The target is a bacterial right-handed beta helix domain-containing protein.

Target sequence: MIQNNVFYDNVRPLSISVAFALDDSNTFHNPEAATETNTYNGIFVESINHISAHIAWDETEVAFVIDDNDFWVNSGASLTLGDDVALKFRPDSVMLLEDGTSQLIVAGGVNDKESSVVFTSYKDDSVKGDTNADGAATTPATGDWGGIYDDTADAPYYLSWSNIYYDELH

Starting minibinder sequence: MKIRIIIEESDEKTITVDVDGTEVEAEKPEKPKKDGEVNTVEVEVDDVVVEVKNRNGKADIKVFPKGER

A model of the two together, with the target as the first chain:
């Protein structure tokens, strides 16, 4: 678990393998000057490997950025997202739940009324700030990313949760 | 596993990586002398690698298992 760190005055403050959990104890600004942050103020998730264990992400100050890759929760694995966690997806990224033993666990329930977790576009500056460091140069739009593909049932489908924004359906 | 990464500011020139109480200290990567170059320091503690790149006086910080190297 990555914990109790202070990251500021960096370009990319933290890039992680999917093998690492985070709690909410990390800081992504200068504690003595809160406007001093990082250029791309986010946690960038490395695309080389799938989630193959039980991983919890609880960091809330910045978004987790899914970078130009297949983002899989493998068979027998789980991703647990804590309250107020946000995932941002770069263009063409897709999250996949591989089979009936893959789990995506979202705090507060799996619908818009009871969950503070957000899945949105890398371009969405309304969530956790200007993570792509472009100011207002890009605007999020439907189709920015591929969505969450649930292959855990007899008939696989894309999730239609109300906390999913700017994928192919929203 | 607990991972703490300490990149000291202008007064100290070290990176400290602590994994479950095992602590390794290394020098920060210096600013490259030429535009487009990157100076890199890797710190390995147990199965954890912390890679710090200095591109233009600012850092890119990456954390991965040594088996992914």

All structures and binding effects described here are computed predictions, and none has been measured in an experiment.

## Mutant 1

In which direction does R4→E/A59→V/V63→E in the binder push predicted binding? Sharply downward, so the starting design remains the running best.

Originally, V63 in binder strand 6 rests against target I2 and F20, while its backbone hydrogen-bonds to target S15 and S17. Binder A59 pairs with the backbone of target V11, and binder R4 only grazes the surface. The mutant cannot be placed reliably on the target. A charge beside hydrophobic I2 and F20 is a plausible cause, though the other substitutions may contribute.

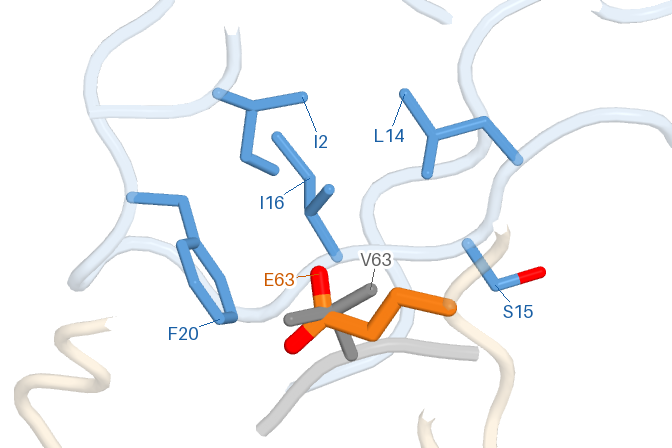
V63→E near target I2, S15 and F20, with the old side chain in gray, the new one in orange and target residues in blue. Each close-up shows one of several predicted models, with close polar atoms joined by dashes; the text counts only contacts that most of the models share.

## Mutant 2

Does I3→M impair binding to the target? No; predicted binding is about the same, and the substitution is not kept.

In binder strand 1, I3 makes backbone hydrogen bonds with target M1 and Q3 and touches target I2 and F20. Methionine retains only the M1 and F20 contacts, and binder K2 leaves target Q3. Binder I5 now reaches target I2, which may compensate.

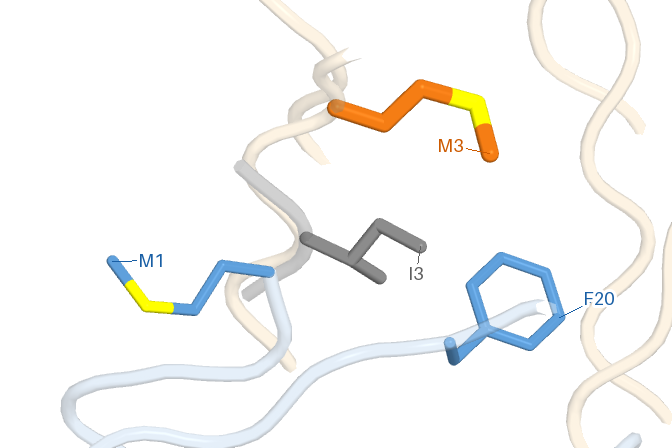
I3→M beside target M1 and F20, with the old binder superimposed on the new pose.

## Mutant 3

How does E8→Q look for binding? Promising: predicted binding improves, and this mutant becomes the running best.

Neither glutamate nor glutamine at this binder loop position touches the target consistently, so the contacts do not explain the gain. Chemically, the substitution removes a negative charge while preserving size.

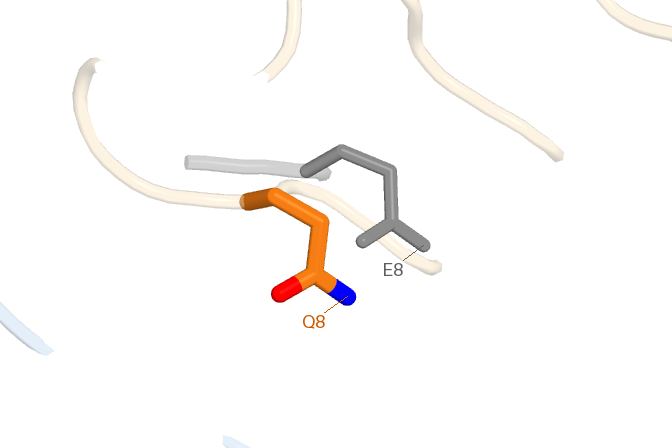
E8→Q, with no target residue near enough to be drawn.

## Mutant 4

In which direction does R4→T/A59→Y push binding? Nowhere much; the prediction stays put, as does the running best.

Binder position 4 only brushes target Q3, N4 and N5 with either side chain. At binder position 59, tyrosine keeps the backbone bond to target V11 but loses the one to R12, and binder K58 slips off target N10. A large ring thus appears tolerable at 59.

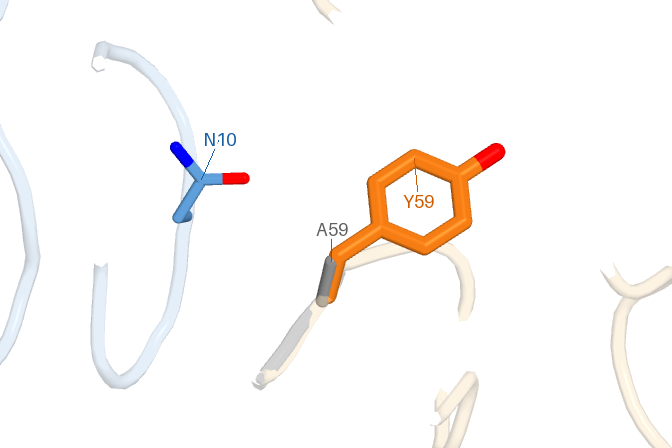
A59→Y next to target N10.

## Mutant 5

Does E9→D/K58→T/A59→I impair binding? Yes, predicted binding is severely impaired, and the mutant is dropped.

In the running best, binder loop residue K58 lies against target D9, N10 and V11, forming a salt bridge with D9. Binder E9 touches target Y8, and binder A59 bonds to the backbone of target V11 and R12. No dependable pose emerges for the mutant. Threonine cannot supply the salt bridge, and isoleucine may crowd the paired backbones, but the effects cannot be separated.

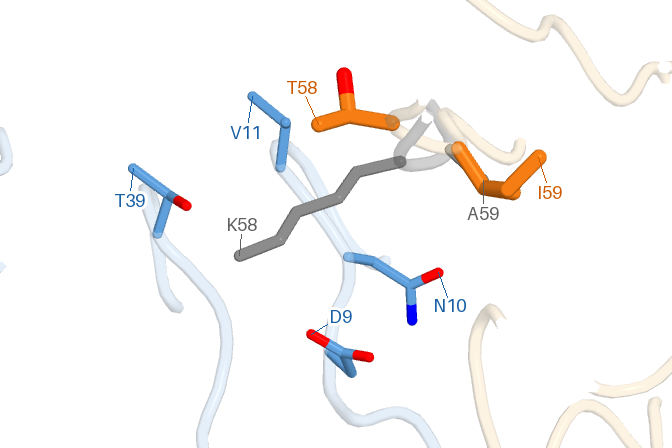
K58→T and A59→I with target D9, N10, V11 and T39.

## Mutant 6

How does E9→Q look for binding? Unremarkable, with predicted binding essentially unchanged; the running best stands.

Glutamine in this binder loop leans on target Y8 just as glutamate does, although binder K58 loses touch with target V11. The Y8 contact seems not to need a negative charge.

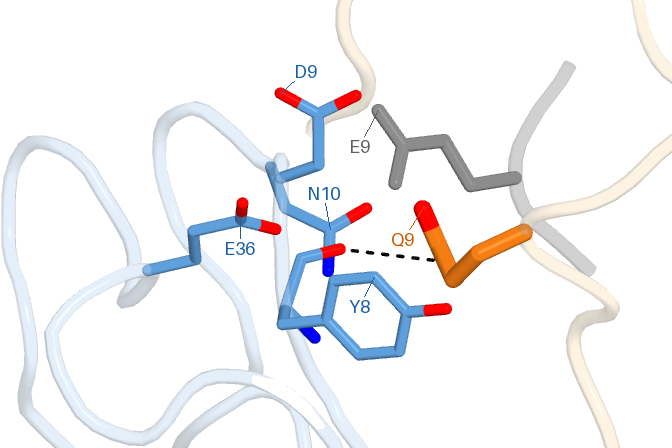
E9→Q among target Y8, D9, N10 and E36.

## Mutant 7

In which direction does M1→I/A59→T push modelled binding? Steeply downward, and neither substitution is kept.

Binder residue 1 retains its backbone bond to target M1. Binder T59 still pairs with target V11 and gains a hydrogen bond to N10, but loses the backbone bond to R12. Next door, binder K58 no longer nestles against target D9 and N10.

Valine, isoleucine and threonine at 59 have all accompanied large losses, whereas tyrosine has not. Branching close to the backbone may fit poorly here, though none of these substitutions is tested alone.

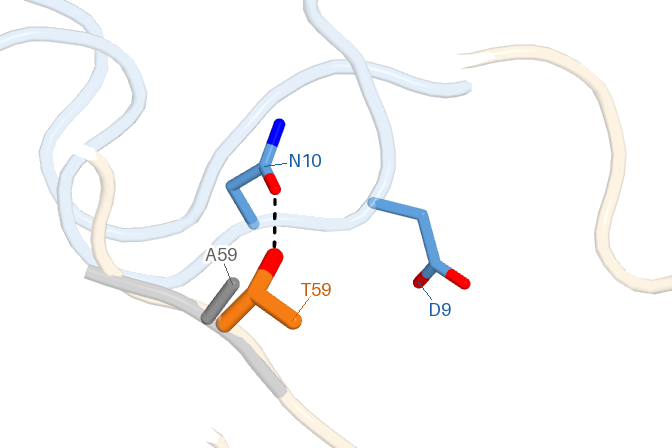
A59→T beside target D9 and N10.

## Mutant 8

Does E9→D/V63→L/F64→L impair binding? Yes, heavily in the prediction, so the running best is unchanged.

The shorter aspartate at binder position 9 loses target Y8. Binder L63 preserves valine's contacts with target I2, F20, S15 and S17, and binder position 64 still only skims S17 and F20. Farther along the strand, binder A59 loses its backbone bond to target R12. The larger leucine at 63 may shift the strand, but these modest changes do not clearly explain so large a fall.

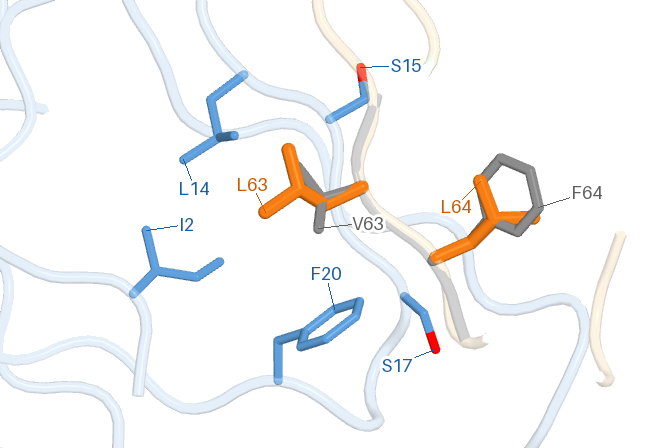
V63→L and F64→L near target I2, S15, S17 and F20.

## Mutant 9

How does D60→E/V63→N look for binding? Very poor; predicted binding deteriorates greatly, and the mutant is discarded.

Binder D60 in strand 6 had lain against target R12 and hydrogen-bonded to its backbone. The mutant has no trustworthy placement, so the new contacts are unknown. Asparagine at 63, like glutamate earlier, offers a polar group to hydrophobic target I2 and F20. That mismatch is a likely contributor, although the longer side chain at 60 may also matter.

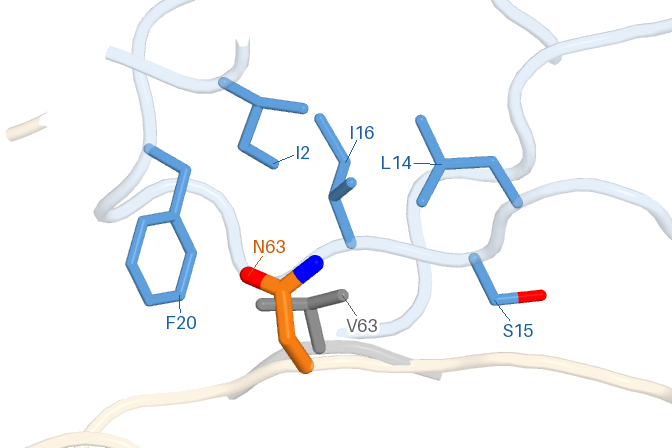
V63→N near target I2, S15 and F20, with the mutant superimposed on the earlier design's pose.

## Mutant 10

In which direction does K58→H/V63→P push binding? Far downward in the prediction, leaving the running best in place.

The bound arrangement is again uncertain. Proline lacks the backbone NH used in strand pairing, so it probably disrupts the bonds from binder position 63 to target S15 and S17. Histidine, mostly uncharged at neutral pH, is also a weak substitute for binder K58 opposite target D9.

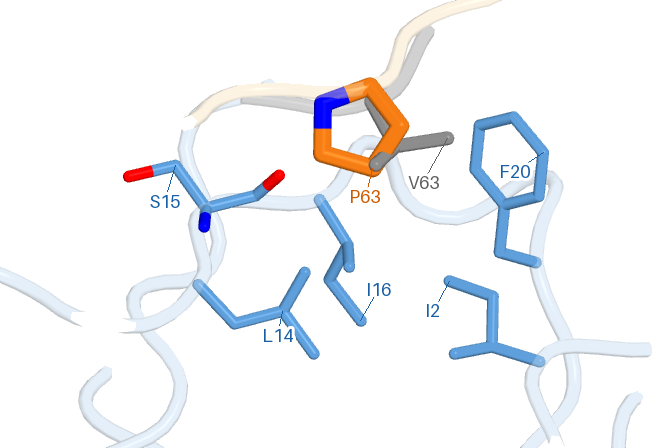
V63→P with target I2, L14, S15, I16 and F20.

## Mutant 11

Does V48→Y/K62→N impair binding? Yes, computed binding is badly impaired, and the pair is not carried forward.

In the running best, V48 in binder strand 5 touches target F20, and K62 in binder strand 6 lies against target S15. The mutant yields no convincing complex. Tyrosine may be too bulky beside F20, which binder I3, V63 and P65 also surround, but this pair alone cannot show which substitution is responsible.

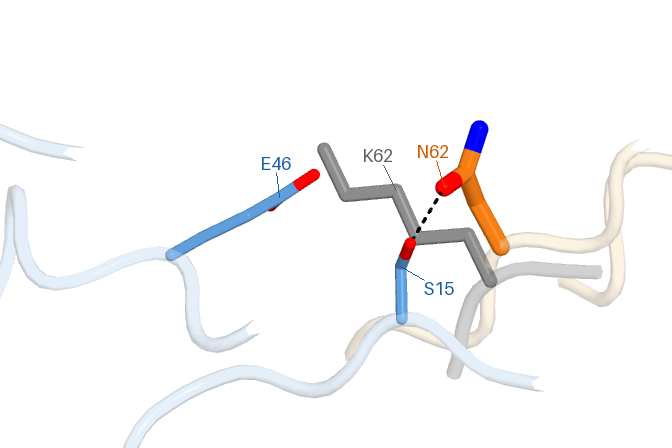
K62→N, from the double substitution, near target S15 and E46.

## Mutant 12

How does K62→N alone look for binding? Poor; predicted binding deteriorates, and lysine stays.

Binder N62 still touches target S15 and adds a hydrogen bond to it, while binder R69 gains a salt bridge with target E46. Added contacts therefore do not guarantee improvement. A long, positive side chain may suit this spot near acidic E46, which K62 bridges in the starting design, though not in the running best. The milder loss here suggests that V48→Y added harm in mutant 11.

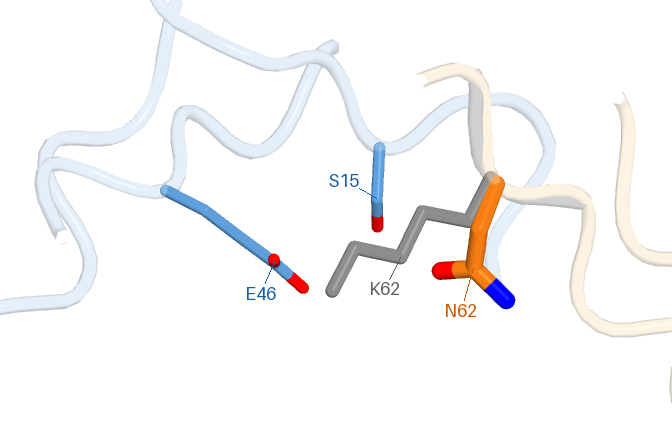
K62→N on its own, beside target S15 and E46.

## Mutant 13

In which direction does D60→N/I61→Q/E68→R push predicted binding? Strongly downward, and the running best holds.

Binder N60 preserves aspartate's contacts with target R12. In the same strand, Q61 gives up isoleucine's packing against target F7 and P13 and its backbone bond to R12, while gaining a hydrogen bond to N10. Binder A59 also loses its bond to R12. In the binder's tail, R68 lacks glutamate's hydrogen bonds to target S17 and N49. The losses at 61 and 68 are both plausible causes.

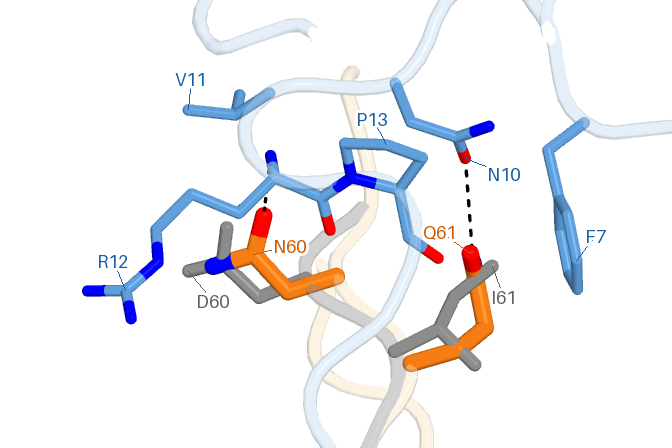
I61→Q and D60→N among target F7, N10, R12 and P13.

## Mutant 14

Does I5→K/E9→Y/E68→T impair binding? Yes, binding is predicted to weaken, and none of these is kept.

Binder K5 loses the strand 1 backbone bond to target N5, and binder I3 and K2 lose contacts with target N5 and Q3, respectively. Binder Y9 still meets target Y8, but T68 lets go of target S17 and N49. New salt bridges, from binder D60 to target R12 and binder R69 to target E46, apparently cannot offset the loosening at both ends of the binder chain.

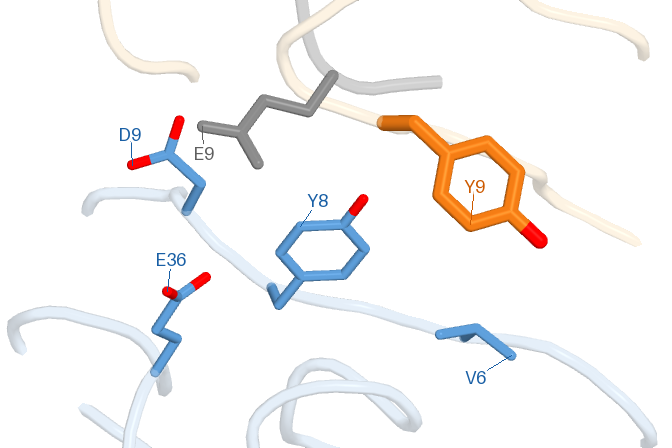
E9→Y with target V6, Y8, D9 and E36.

## Mutant 15

How does E25→T/A59→Y look for binding? Promising: modelled binding improves, and both substitutions join E8→Q in the running best.

Position 25, in binder strand 3, has no lasting target contact before or after. Binder Y59 this time keeps the backbone bonds to both target V11 and R12. Binder Q8 gains a hydrogen bond to the backbone of target Y8, while binder K58 loses target V11. Since A59→Y was neutral alongside R4→T, the gain cannot be assigned to tyrosine alone.

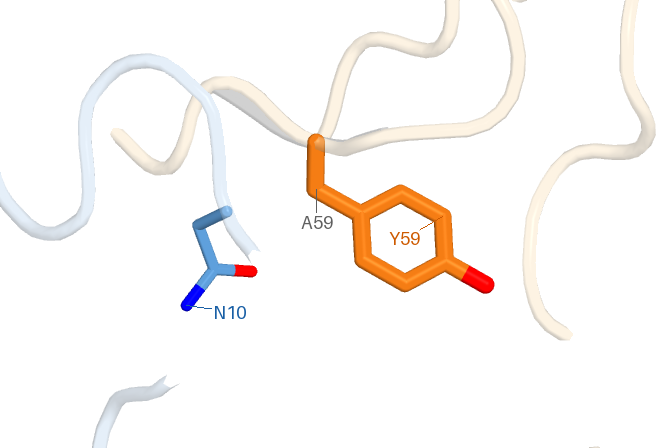
A59→Y shown with target N10.

## Mutant 16

In which direction does M1→E/V24→K/K62→R push predicted binding? Upward, and all three enter the running best.

Binder E1 keeps the backbone bond to target M1, and binder position 24 stays out of steady contact. Binder R62 retains lysine's contact with target S15 and its salt bridge to E46, and now also presses against E46, although binder D60 loses its packing against target R12. Arginine's broad, charged tip may suit E46, consistent with mutant 12, but its contribution is not isolated.

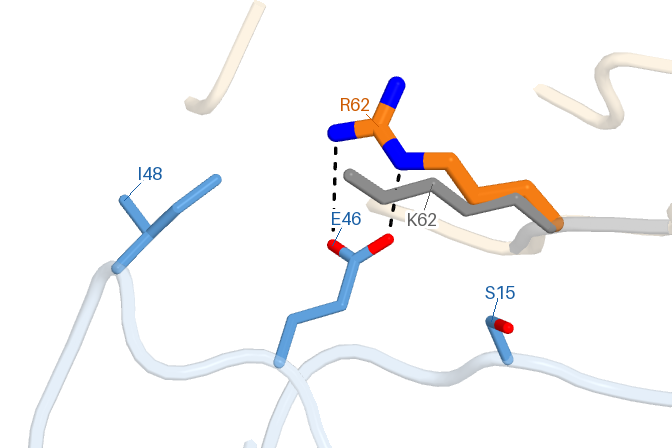
K62→R near target S15, E46 and I48.

## Mutant 17

Does I61→N/F64→I impair binding? Yes, predicted binding falls a long way, and the mutant is set aside.

Binder N61 keeps the backbone bonds to target R12 and S15 and adds hydrogen bonds to N10 and the backbone of P13, but loses the hydrophobic packing against F7 and P13. Binder position 64 remains marginal. Binder Q8 loses target Y8 and N10, while binder E9 picks up Y8. As in mutant 13, polar bonds at 61 seem a poor exchange for nonpolar packing, though F64→I may share the blame.

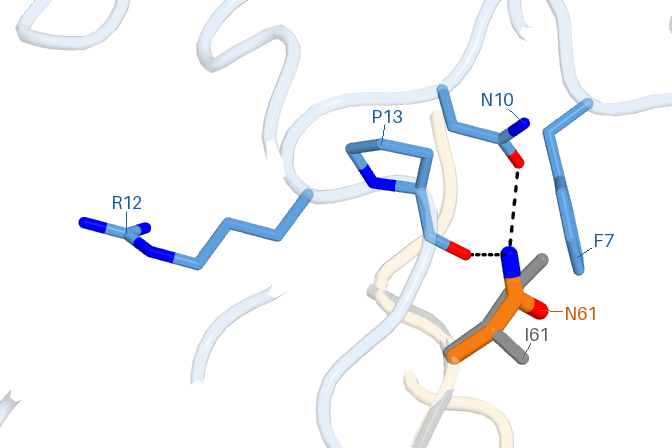
I61→N among target F7, N10, R12 and P13.

## What the target wants

The best design overall is mutant 16, which carries M1→E/E8→Q/V24→K/E25→T/A59→Y/K62→R. It has a confidently modelled interface and is predicted to bind far better than the start.

Final sequence: EKIRIIIQESDEKTITVDVDGTEKTAEKPEKPKKDGEVNTVEVEVDDVVVEVKNRNGKYDIRVFPKGER

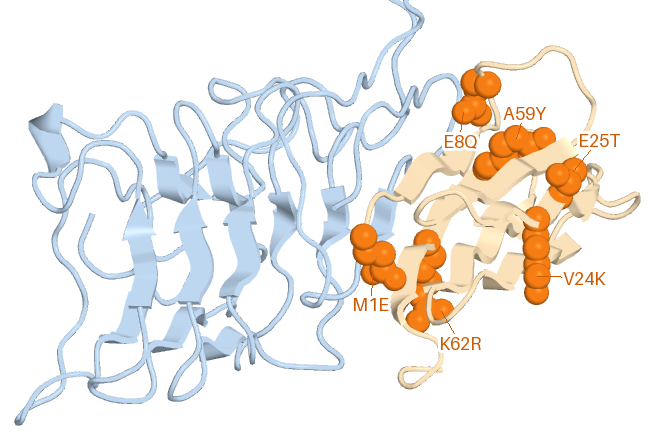
The whole final complex, with the target in pale blue, the binder in pale orange and side chains that differ from the start as orange spheres.

The predictions favor a binder that pairs backbone to backbone with the target: binder residues 1 and 3 with target M1 and Q3, and 59, 61 and 63 with target V11, R12, S15 and S17. Hydrophobic side chains support this pairing, with binder I61 against target F7 and P13, binder I3 and V63 against target I2 and F20, and binder V48 against F20.

Around that core, they favor lysine at 58 opposite target D9, arginine or lysine at 62 opposite target E46, glutamate at 68 for target S17 and N49, and glutamine over glutamate at 8. Binder position 3 tolerates methionine, 9 tolerates glutamine, and 59 accepts alanine or tyrosine.

The binder changes to avoid, mostly inferred from combined substitutions, are polar residues at 61 or 63, proline and perhaps leucine at 63, beta-branched residues at 59, a bulky ring at 48 and asparagine at 62.